Engineer: Which surface of the target, an HPt domain-containing protein from unclassified Gammaproteobacteria, does this nanobody cover?

Target: MINLNYLKTIFGDDQKEINEFLNLFVNSAQKSVQEIEQATQNKNVRLLKFQLHKLKGSAGNSGFVKLADVCQQAEDHIEQQDWTLIARDCLEIKNYILRLENEVAKKSIACS

Starting nanobody: QVQLVESGGGLAKPGGSLRLSCVATGTIENILAMGWYRQAPGKDRELVAEIVAGFLINYADSVKGRFTISRDDAKNAVYLQMSDLKSEDTAVYYCNIEELPSLYNPRETDNYWGQGTRVTVSS

Predicted complex (target, then binder):
């Protein structure tokens, strides 16, 4: 799920800087999930669109194409106002970020 | 191999309270939804309350303000606090857990049902 070749186009072979970036991305994405869940619970369409668009952009810029795709799927479900489908999308996003957090932790241990 | 065990049913008087519990045995990795359904004699099974994706709570209109659903993630348990009970609440209550078994097939889910716990509300 981590595209190292893509990240090297940005950071070169500096594995420490890549790991720091990945940790910052995971932390920011976890906060975005909390905002997305809260906006979904409150049925706040404007905030939900903003948070999903923001996470989609940062995921795409970081090479996490699948995560960006799930964010787009959630934006599409907003047009249908199907809050159960949107909540399901939130779970997919959350699970992706949890898996990524685990992979980043493993790489940090291996590099240290 | 997942089994759901309901408890807490019984006899109550109108205006009384009961608390239903449902505990899952076995391993459930990705819970999409946890909830309670009920079936009164001669009627179809109906949704009472559910928690979707761990945060979105839905109630049937007939129980809003009287029933509260909650969960305990450490125990894979779901609860239904029933207050201000009415004779119309008399039914067999079933626990349901919907599992999302794969992130790659997010529309395919597995459903697990308990055996049911009877609630009777009468004077």
């Amino acid at each position: 799920m981590i595209n190292l070749n893509y990240l090297k186009t940005i950071f070169g072979d500096d594995q420490k800087e890549i790991n720091e970036f990945l940790n910052l991305f995971v932390n920011s994405a976890q906060k975005s999930v909390q905002e997305i869940e809260q906006a979904t619970q409150n049925k706040n369409v404007r905030l939900l669109k903003f948070q999903l668009h923001k996470l989609k952009g940062s995921a795409g810029n970081s090479g996490f194409v699948k995560l960006a795709d799930v964010c787009q799927q959630a934006e599409d479900h907003i047009e249908q106002q199907d809050w159960t489908l949107i909540a399901r999308d939130c779970l997919e996003i959350k699970n992706y970020i949890l898996r990524l957090e685990n992979e980043v932790a493993k790489k940090s241990i291996a590099c240290s | 191999q997942v089994q759901l065990v309901e408890s807490g049913g019984g006899l109550a008087k109108p205006g009384g309270s009961l608390r239903l519990s449902c505990v899952a045995t076995g391993t459930i990795e990705n819970i999409l939804a946890m909830g309670w359904y009920r079936q009164a004699p001669g009627k179809d099974r109906e949704l009472v309350a559910e928690i979707v994706a761990g945060f979105l709570i839905n109630y049937a209109d007939s129980v809003k303000g009287r029933f509260t659903i909650s969960r305990d993630d450490a125990k894979n348990a779901v609860y239904l606090q029933m207050s201000d009970l009415k004779s119309e609440d008399t039914a067999v209550y079933y626990c349901n857990i919907e599992e999302l078994p794969s992130l790659y097939n997010p529309r395919e889910t597995d459903n697990y049902w308990g055996q049911g716990t009877r609630v009777t509300v009468s004077s």

Analyst: A mostly helical patch, from target Trp83 to Arg99, with Glu37 and Thr40 alongside. Numbering is sequential along each chain, not an antibody scheme. All structures and outcomes here are computed, and real binding may differ.

Engineer: Binder Leu32 in CDR1 rests on target Arg88 and Leu91. Pro106 in CDR3 meets target Glu92, and its backbone hydrogen-bonds to Arg88. Would Leu32Val with Pro106Thr mature affinity?

Analyst: Yes, predicted affinity matures, making this the working design. Val32 keeps both contacts, Thr106 only grazes Glu92, and binder Asn58 gains a hydrogen bond to target Thr84. The loops may settle better, though neither mutation is isolated.

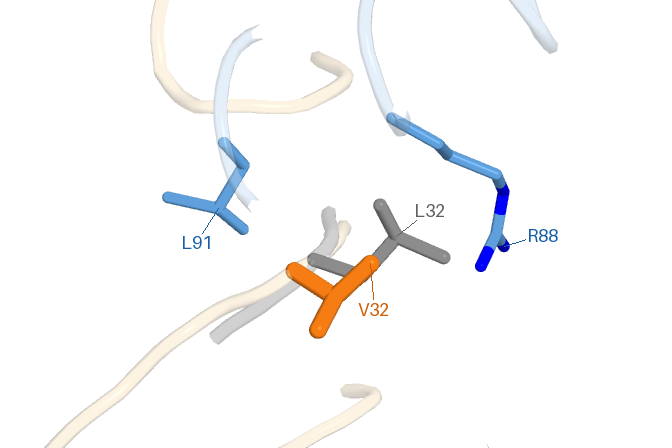
Leu32Val beside target Arg88 and Leu91, with the old side chain gray, the new one orange and target residues blue. Only one of the repeated predictions is pictured each time, with dashes for its possible hydrogen bonds; the description keeps to bonds found in a majority of the models.

Engineer: In CDR3, Leu100 grazes target Asn95 and Tyr104 lies against target Arg99. Do Leu100Ala and Tyr104Leu compromise recognition?

Analyst: No, modelled recognition improves, and both are carried forward. Ala100 has no lasting contact, while Leu104 meets target Tyr96. Binder Leu103 gains a backbone hydrogen bond to target Asn95 and Thr106 reaches target Leu91, suggesting that smaller side chains let the loop sit closer.

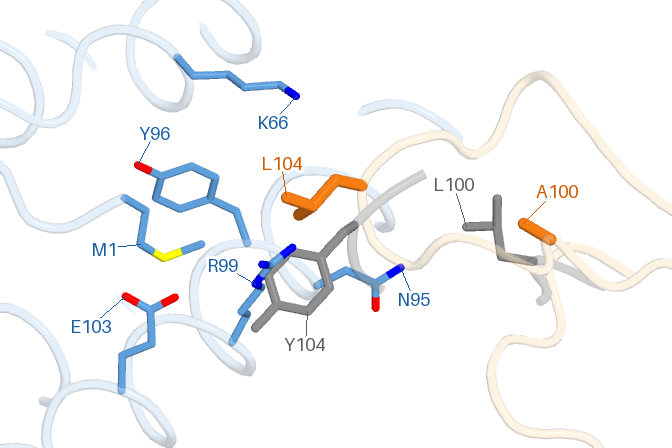
Tyr104Leu and Leu100Ala near target Asn95, Tyr96 and Arg99.

Engineer: Asn30 in CDR1 hydrogen-bonds to target Asn95, and Leu56 in CDR2 covers target Trp83 and Ala87. Briefly: Asn30Met with Leu56Val, and binding?

Analyst: Badly impaired, by prediction. Met30 touches Leu91 and Asn95 without the hydrogen bond, Val56 no longer reaches Trp83, and binder Phe55 loses target Glu37 and Cys90. Valine may be too short here.

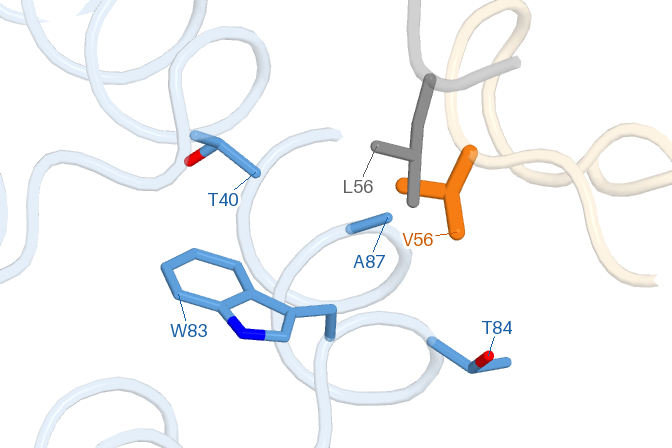
Leu56Val near target Trp83 and Ala87.

Engineer: Val32 sits against target Arg88 and Leu91, with Leu56 back on Trp83 and Ala87. Do Val32Asp and Leu56Val strengthen or weaken the complex?

Analyst: They are expected to weaken it greatly, and no reliable binding arrangement emerges. Burying a charge against Leu91 could be costly, on top of shortening Leu56.

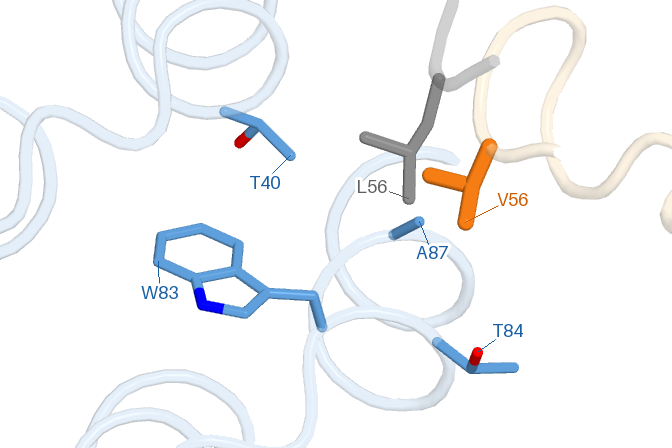
Leu56Val with target Thr40, Trp83, Thr84 and Ala87.

Engineer: Phe55 in CDR2 spans target Glu37, Thr40, Gln41, Ala87 and Cys90, while Asn30 bonds to Asn95. What happens to affinity with Asn30Tyr and Phe55Ile?

Analyst: Predicted affinity falls. Tyr30 finds no stable partner and Ile55 keeps only Thr40 and Ala87, so either lost bonding or shorter reach could be responsible.

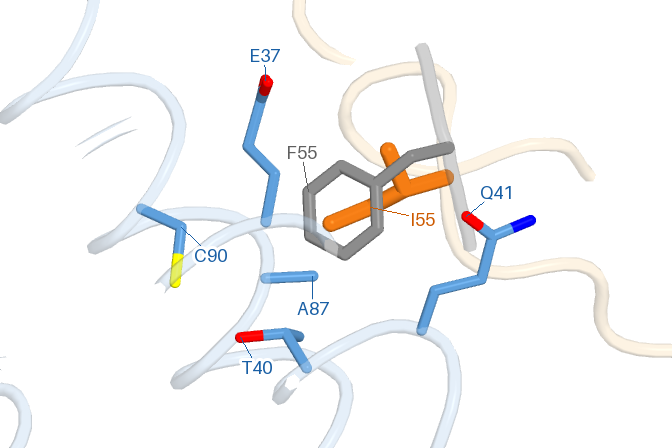
Phe55Ile among target Glu37, Thr40, Gln41, Ala87 and Cys90.

Engineer: Thr106 contacts target Leu91 and Glu92, with a backbone bond to Arg88, and Phe55 fills that same patch. Would Phe55Lys with Thr106Asn mature affinity?

Analyst: No, computed affinity erodes sharply, and the nanobody cannot be placed with confidence. Lysine's charge probably suits Ala87 and Cys90 poorly, and asparagine lacks threonine's methyl group.

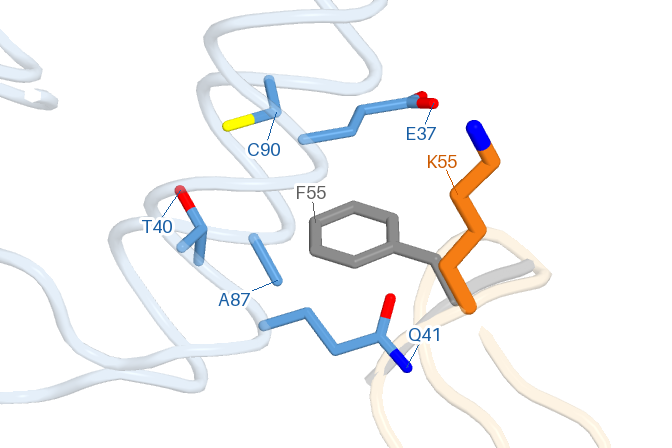
Phe55Lys, overlaid on the earlier pose, near target Glu37, Ala87 and Cys90.

Engineer: In CDR3, Glu98 forms a salt bridge with target Arg88, and Leu104 leans on target Tyr96. Do Glu98Arg and Leu104Gln compromise recognition?

Analyst: Yes, severely, in the prediction. Arg98 puts a positive charge near Arg88, which probably repels it, and Gln104 leaves Tyr96. Despite a few new contacts, binder Val32 and Thr106 both lose target Leu91.

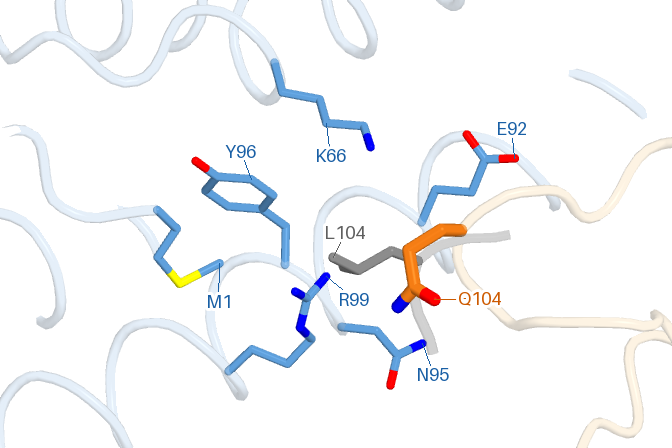
Leu104Gln near target Glu92, Tyr96 and Arg99.

Engineer: Leu103 in CDR3 holds target Asn95 through packing and a backbone bond, and Glu98 pairs with Arg88. Briefly: Glu98Tyr with Leu103Met?

Analyst: Predicted binding is heavily impaired, with no dependable placement. Tyrosine cannot form the salt bridge, a plausible cause, although methionine's share is unknown.

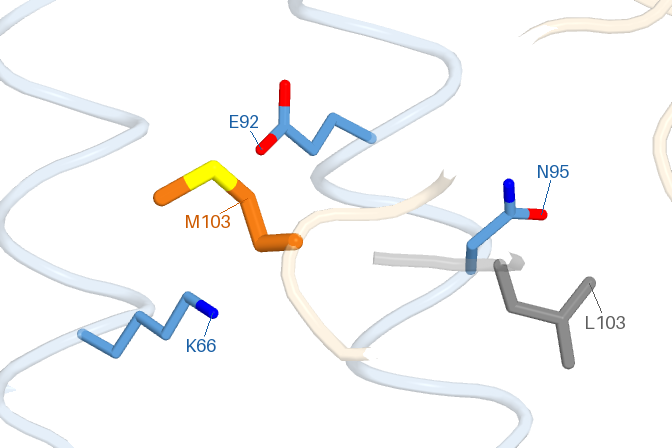
Leu103Met, overlaid on the earlier pose, near target Glu92 and Asn95.

Engineer: Val32 touches target Arg88 and Leu91, and Leu104 touches Tyr96. Do Val32Leu and Leu104Ile strengthen or weaken the complex?

Analyst: They weaken the modelled complex considerably. Leu32 keeps only Arg88, Ile104 leaves Tyr96, and CDR3 loses contacts with target Leu91, Glu92 and Asn95. Even between similar greasy side chains, shape seems to matter.

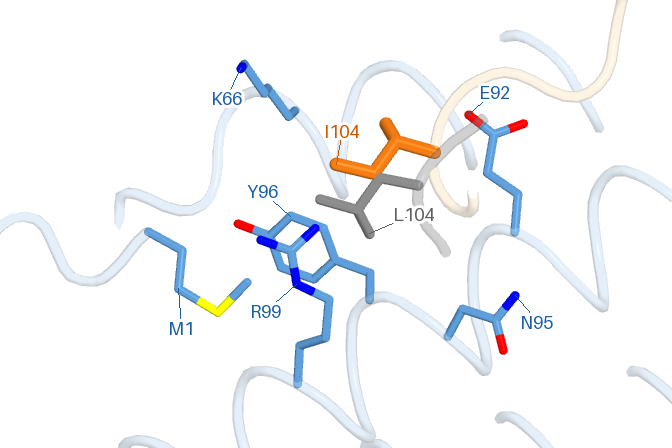
Leu104Ile near target Glu92, Tyr96 and Arg99.

Engineer: Val32 and Thr106 both contact target Arg88 and Leu91. What happens to affinity with Val32Asn and Thr106Val?

Analyst: Expected affinity falls steeply, and the pose becomes uncertain. Asparagine brings a polar group against Leu91, while valine removes a hydroxyl near target Glu92. Either could hurt.

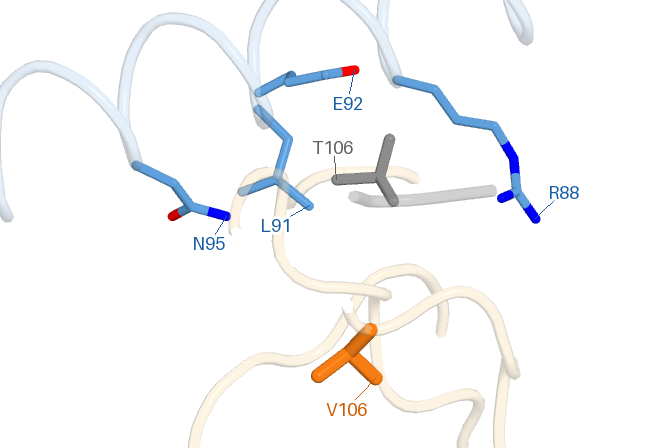
Thr106Val, overlaid on the earlier pose, near target Arg88, Leu91 and Glu92.

Engineer: Ser102 in CDR3 has no lasting contact, and Leu103 holds target Asn95. Would Ser102Asp with Leu103Phe mature affinity?

Analyst: Yes, predicted affinity matures, and this becomes the working design. Phe103 keeps Asn95 and extends to target Leu98 and Arg99. The larger surface may help, though Asp102, still without a partner, could contribute indirectly.

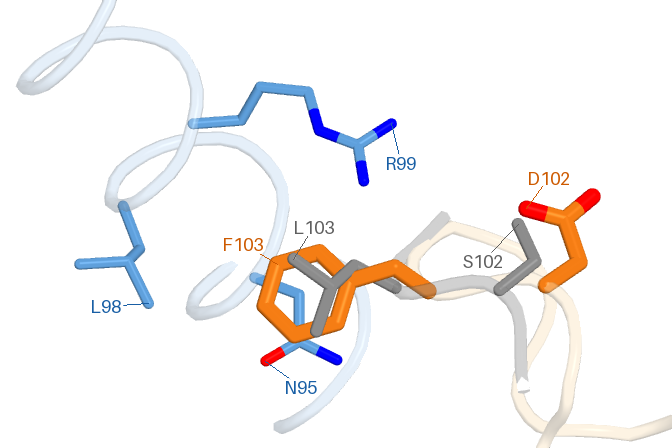
Leu103Phe and Ser102Asp near target Asn95, Leu98 and Arg99.

Engineer: Val52 in CDR2 rests on target Thr84 and Ala87, and Asn105 in CDR3 brushes target Glu92. Do Val52Thr and Asn105Lys compromise recognition?

Analyst: Yes, computed recognition suffers greatly, leaving no trustworthy pose. A hydroxyl may fit poorly in that nonpolar contact, but the lysine could also be responsible.

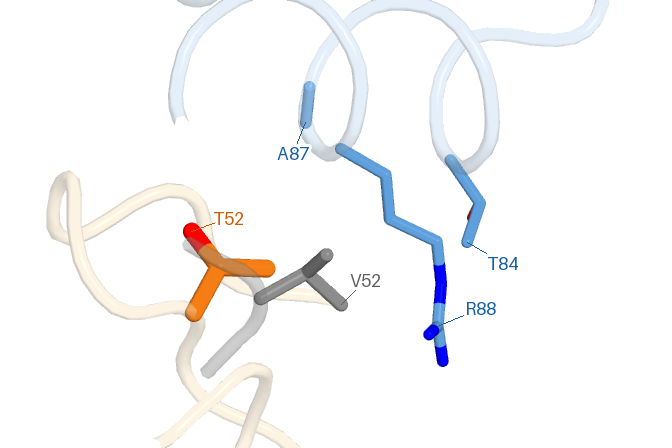
Val52Thr, overlaid on the earlier pose, near target Thr84, Ala87 and Arg88.

Engineer: In CDR1, Glu29 has no stable contact and Ala33 skims target Arg88. Briefly: Glu29Ile with Ala33Ser?

Analyst: Essentially no predicted effect, so the working design stands. Ile29 stays unengaged and Ser33 still skims Arg88.

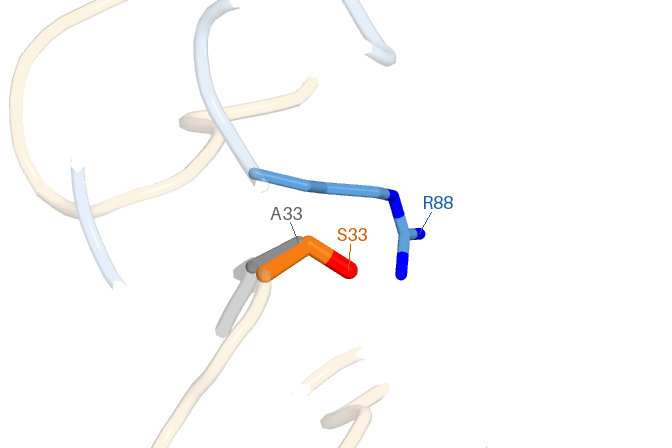
Ala33Ser beside target Arg88.

Engineer: Ile28 in CDR1 also lacks a partner. Does Ile28Leu, with Ala33Ser beside target Arg88, strengthen or weaken the complex?

Analyst: Neither, by prediction. Leu28 and Ser33 make no lasting contact, so both positions seem peripheral.

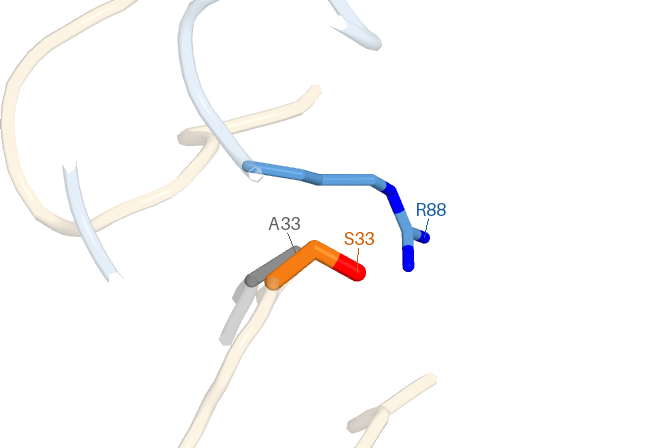
Ala33Ser next to target Arg88.

Engineer: Neither Glu29 nor Met34, both in CDR1, engages the target. What happens to affinity with Glu29Ile and Met34Val?

Analyst: Modelled affinity holds about steady, and neither is kept. Both remain unengaged, and binder Val52 loses target Ala87 at little apparent cost.

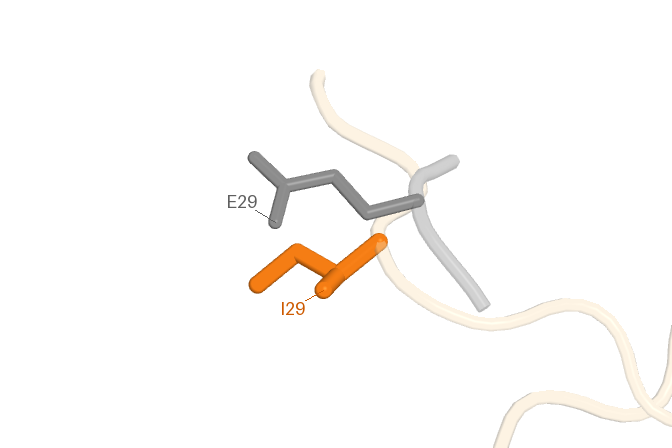
Glu29Ile, with no target residue close enough to draw.

Engineer: Phe55 covers target Glu37, Thr40, Ala87 and Cys90, and Phe103 covers Asn95, Leu98 and Arg99. Would Phe55Met with Phe103Ser mature affinity?

Analyst: No, predicted affinity stays roughly flat, and the working design remains. Met55 trades Ala87 for Leu91, while Ser103 keeps Asn95 and hydrogen-bonds to Arg99. These may offset hydrogen bonds lost at binder Asn30 and Asn58, so neither ring appears essential.

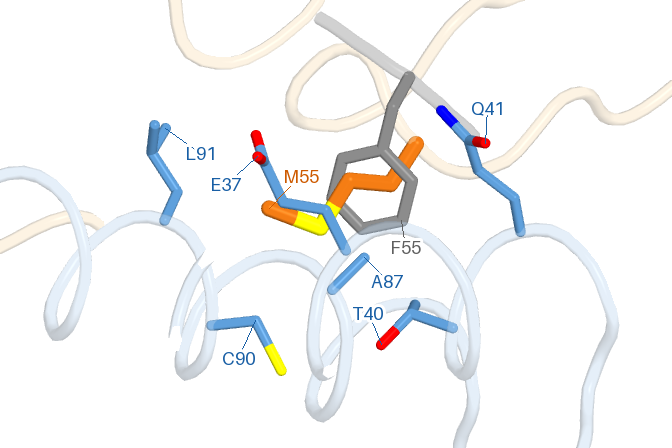
Phe55Met near target Glu37, Thr40, Cys90 and Leu91.

Engineer: Glu98 pairs with target Arg88, and Asn105 brushes Glu92. Do Glu98His and Asn105Phe compromise recognition?

Analyst: Yes, in the model. Phe105 still only brushes Glu92, while His98 loses Arg88 and binder Asn58 and Thr106 each lose a hydrogen bond. Suspicion again falls on the missing salt bridge.

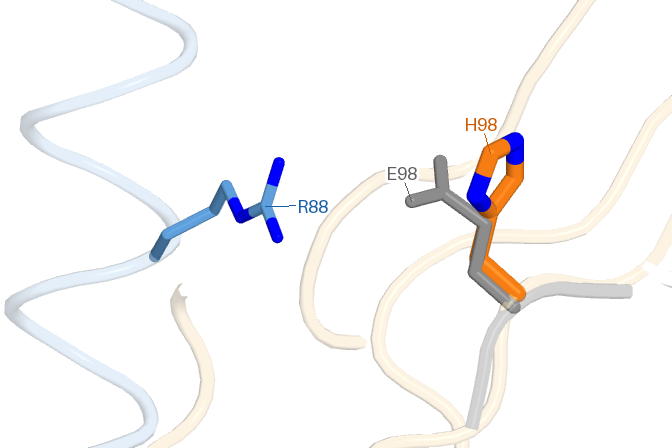
Glu98His near target Arg88.

Engineer: Thr106 now hydrogen-bonds to target Glu92 and the Arg88 backbone, and touches Leu91. Leu56 covers Trp83 and Ala87. Briefly: Leu56Val with Thr106Trp?

Analyst: Expected binding is strongly impaired. Val56 again misses Trp83. Trp106 lies against Leu91, Glu92 and Asn95 without those hydrogen bonds, and its bulk may displace CDR1, which loses contacts.

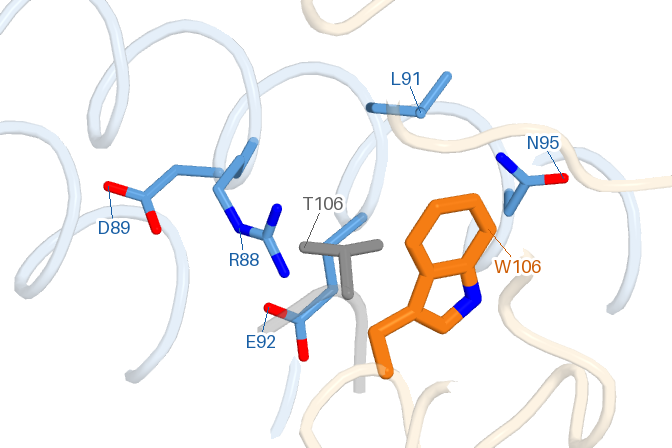
Thr106Trp near target Arg88, Leu91, Glu92 and Asn95.

Engineer: Arg107 in CDR3 hydrogen-bonds to target Gln73 and forms a salt bridge with Glu92, as Glu98 does with Arg88. Do Glu98Arg and Arg107Gly strengthen or weaken the complex?

Analyst: They weaken it, by prediction. Both salt bridges vanish, and a backbone bond from Gly107 to Arg88 apparently cannot compensate.

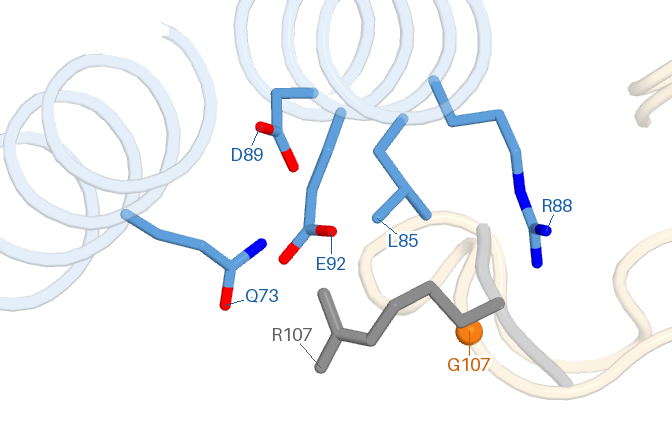
Arg107Gly near target Gln73, Arg88 and Glu92.

Engineer: Which design is best overall?

Analyst: The one carrying Leu32Val, Leu100Ala, Ser102Asp, Leu103Phe, Tyr104Leu and Pro106Thr. It is predicted to bind far better than the start, with moderate confidence in its interface.

Final nanobody: QVQLVESGGGLAKPGGSLRLSCVATGTIENIVAMGWYRQAPGKDRELVAEIVAGFLINYADSVKGRFTISRDDAKNAVYLQMSDLKSEDTAVYYCNIEEAPDFLNTRETDNYWGQGTRVTVSS

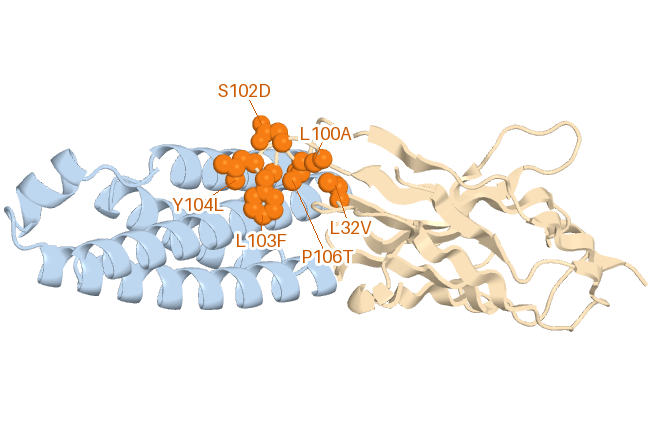
The final complex, with the target pale blue, the binder pale orange and changed side chains as orange spheres.

Engineer: What does this target want from a binder?

Analyst: Mutations came in pairs, so individual preferences are inferred. The predictions favor nonpolar cover along the helix: binder Val32 on target Arg88 and Leu91, Val52 on Thr84 and Ala87, Leu56 reaching Trp83, and Leu104 on Tyr96. Binder position 55 suits phenylalanine or methionine, and 103 can offer target Arg99 either a ring or a hydroxyl.

They also favor matched polar partners: binder Glu98 for target Arg88, Thr106 and Arg107 for Glu92, and Asn30 for Asn95. The changes to avoid are removing the acid at binder position 98, shortening Leu56, replacing Thr106 or Leu104, and putting polar groups at 32, 52 or 55.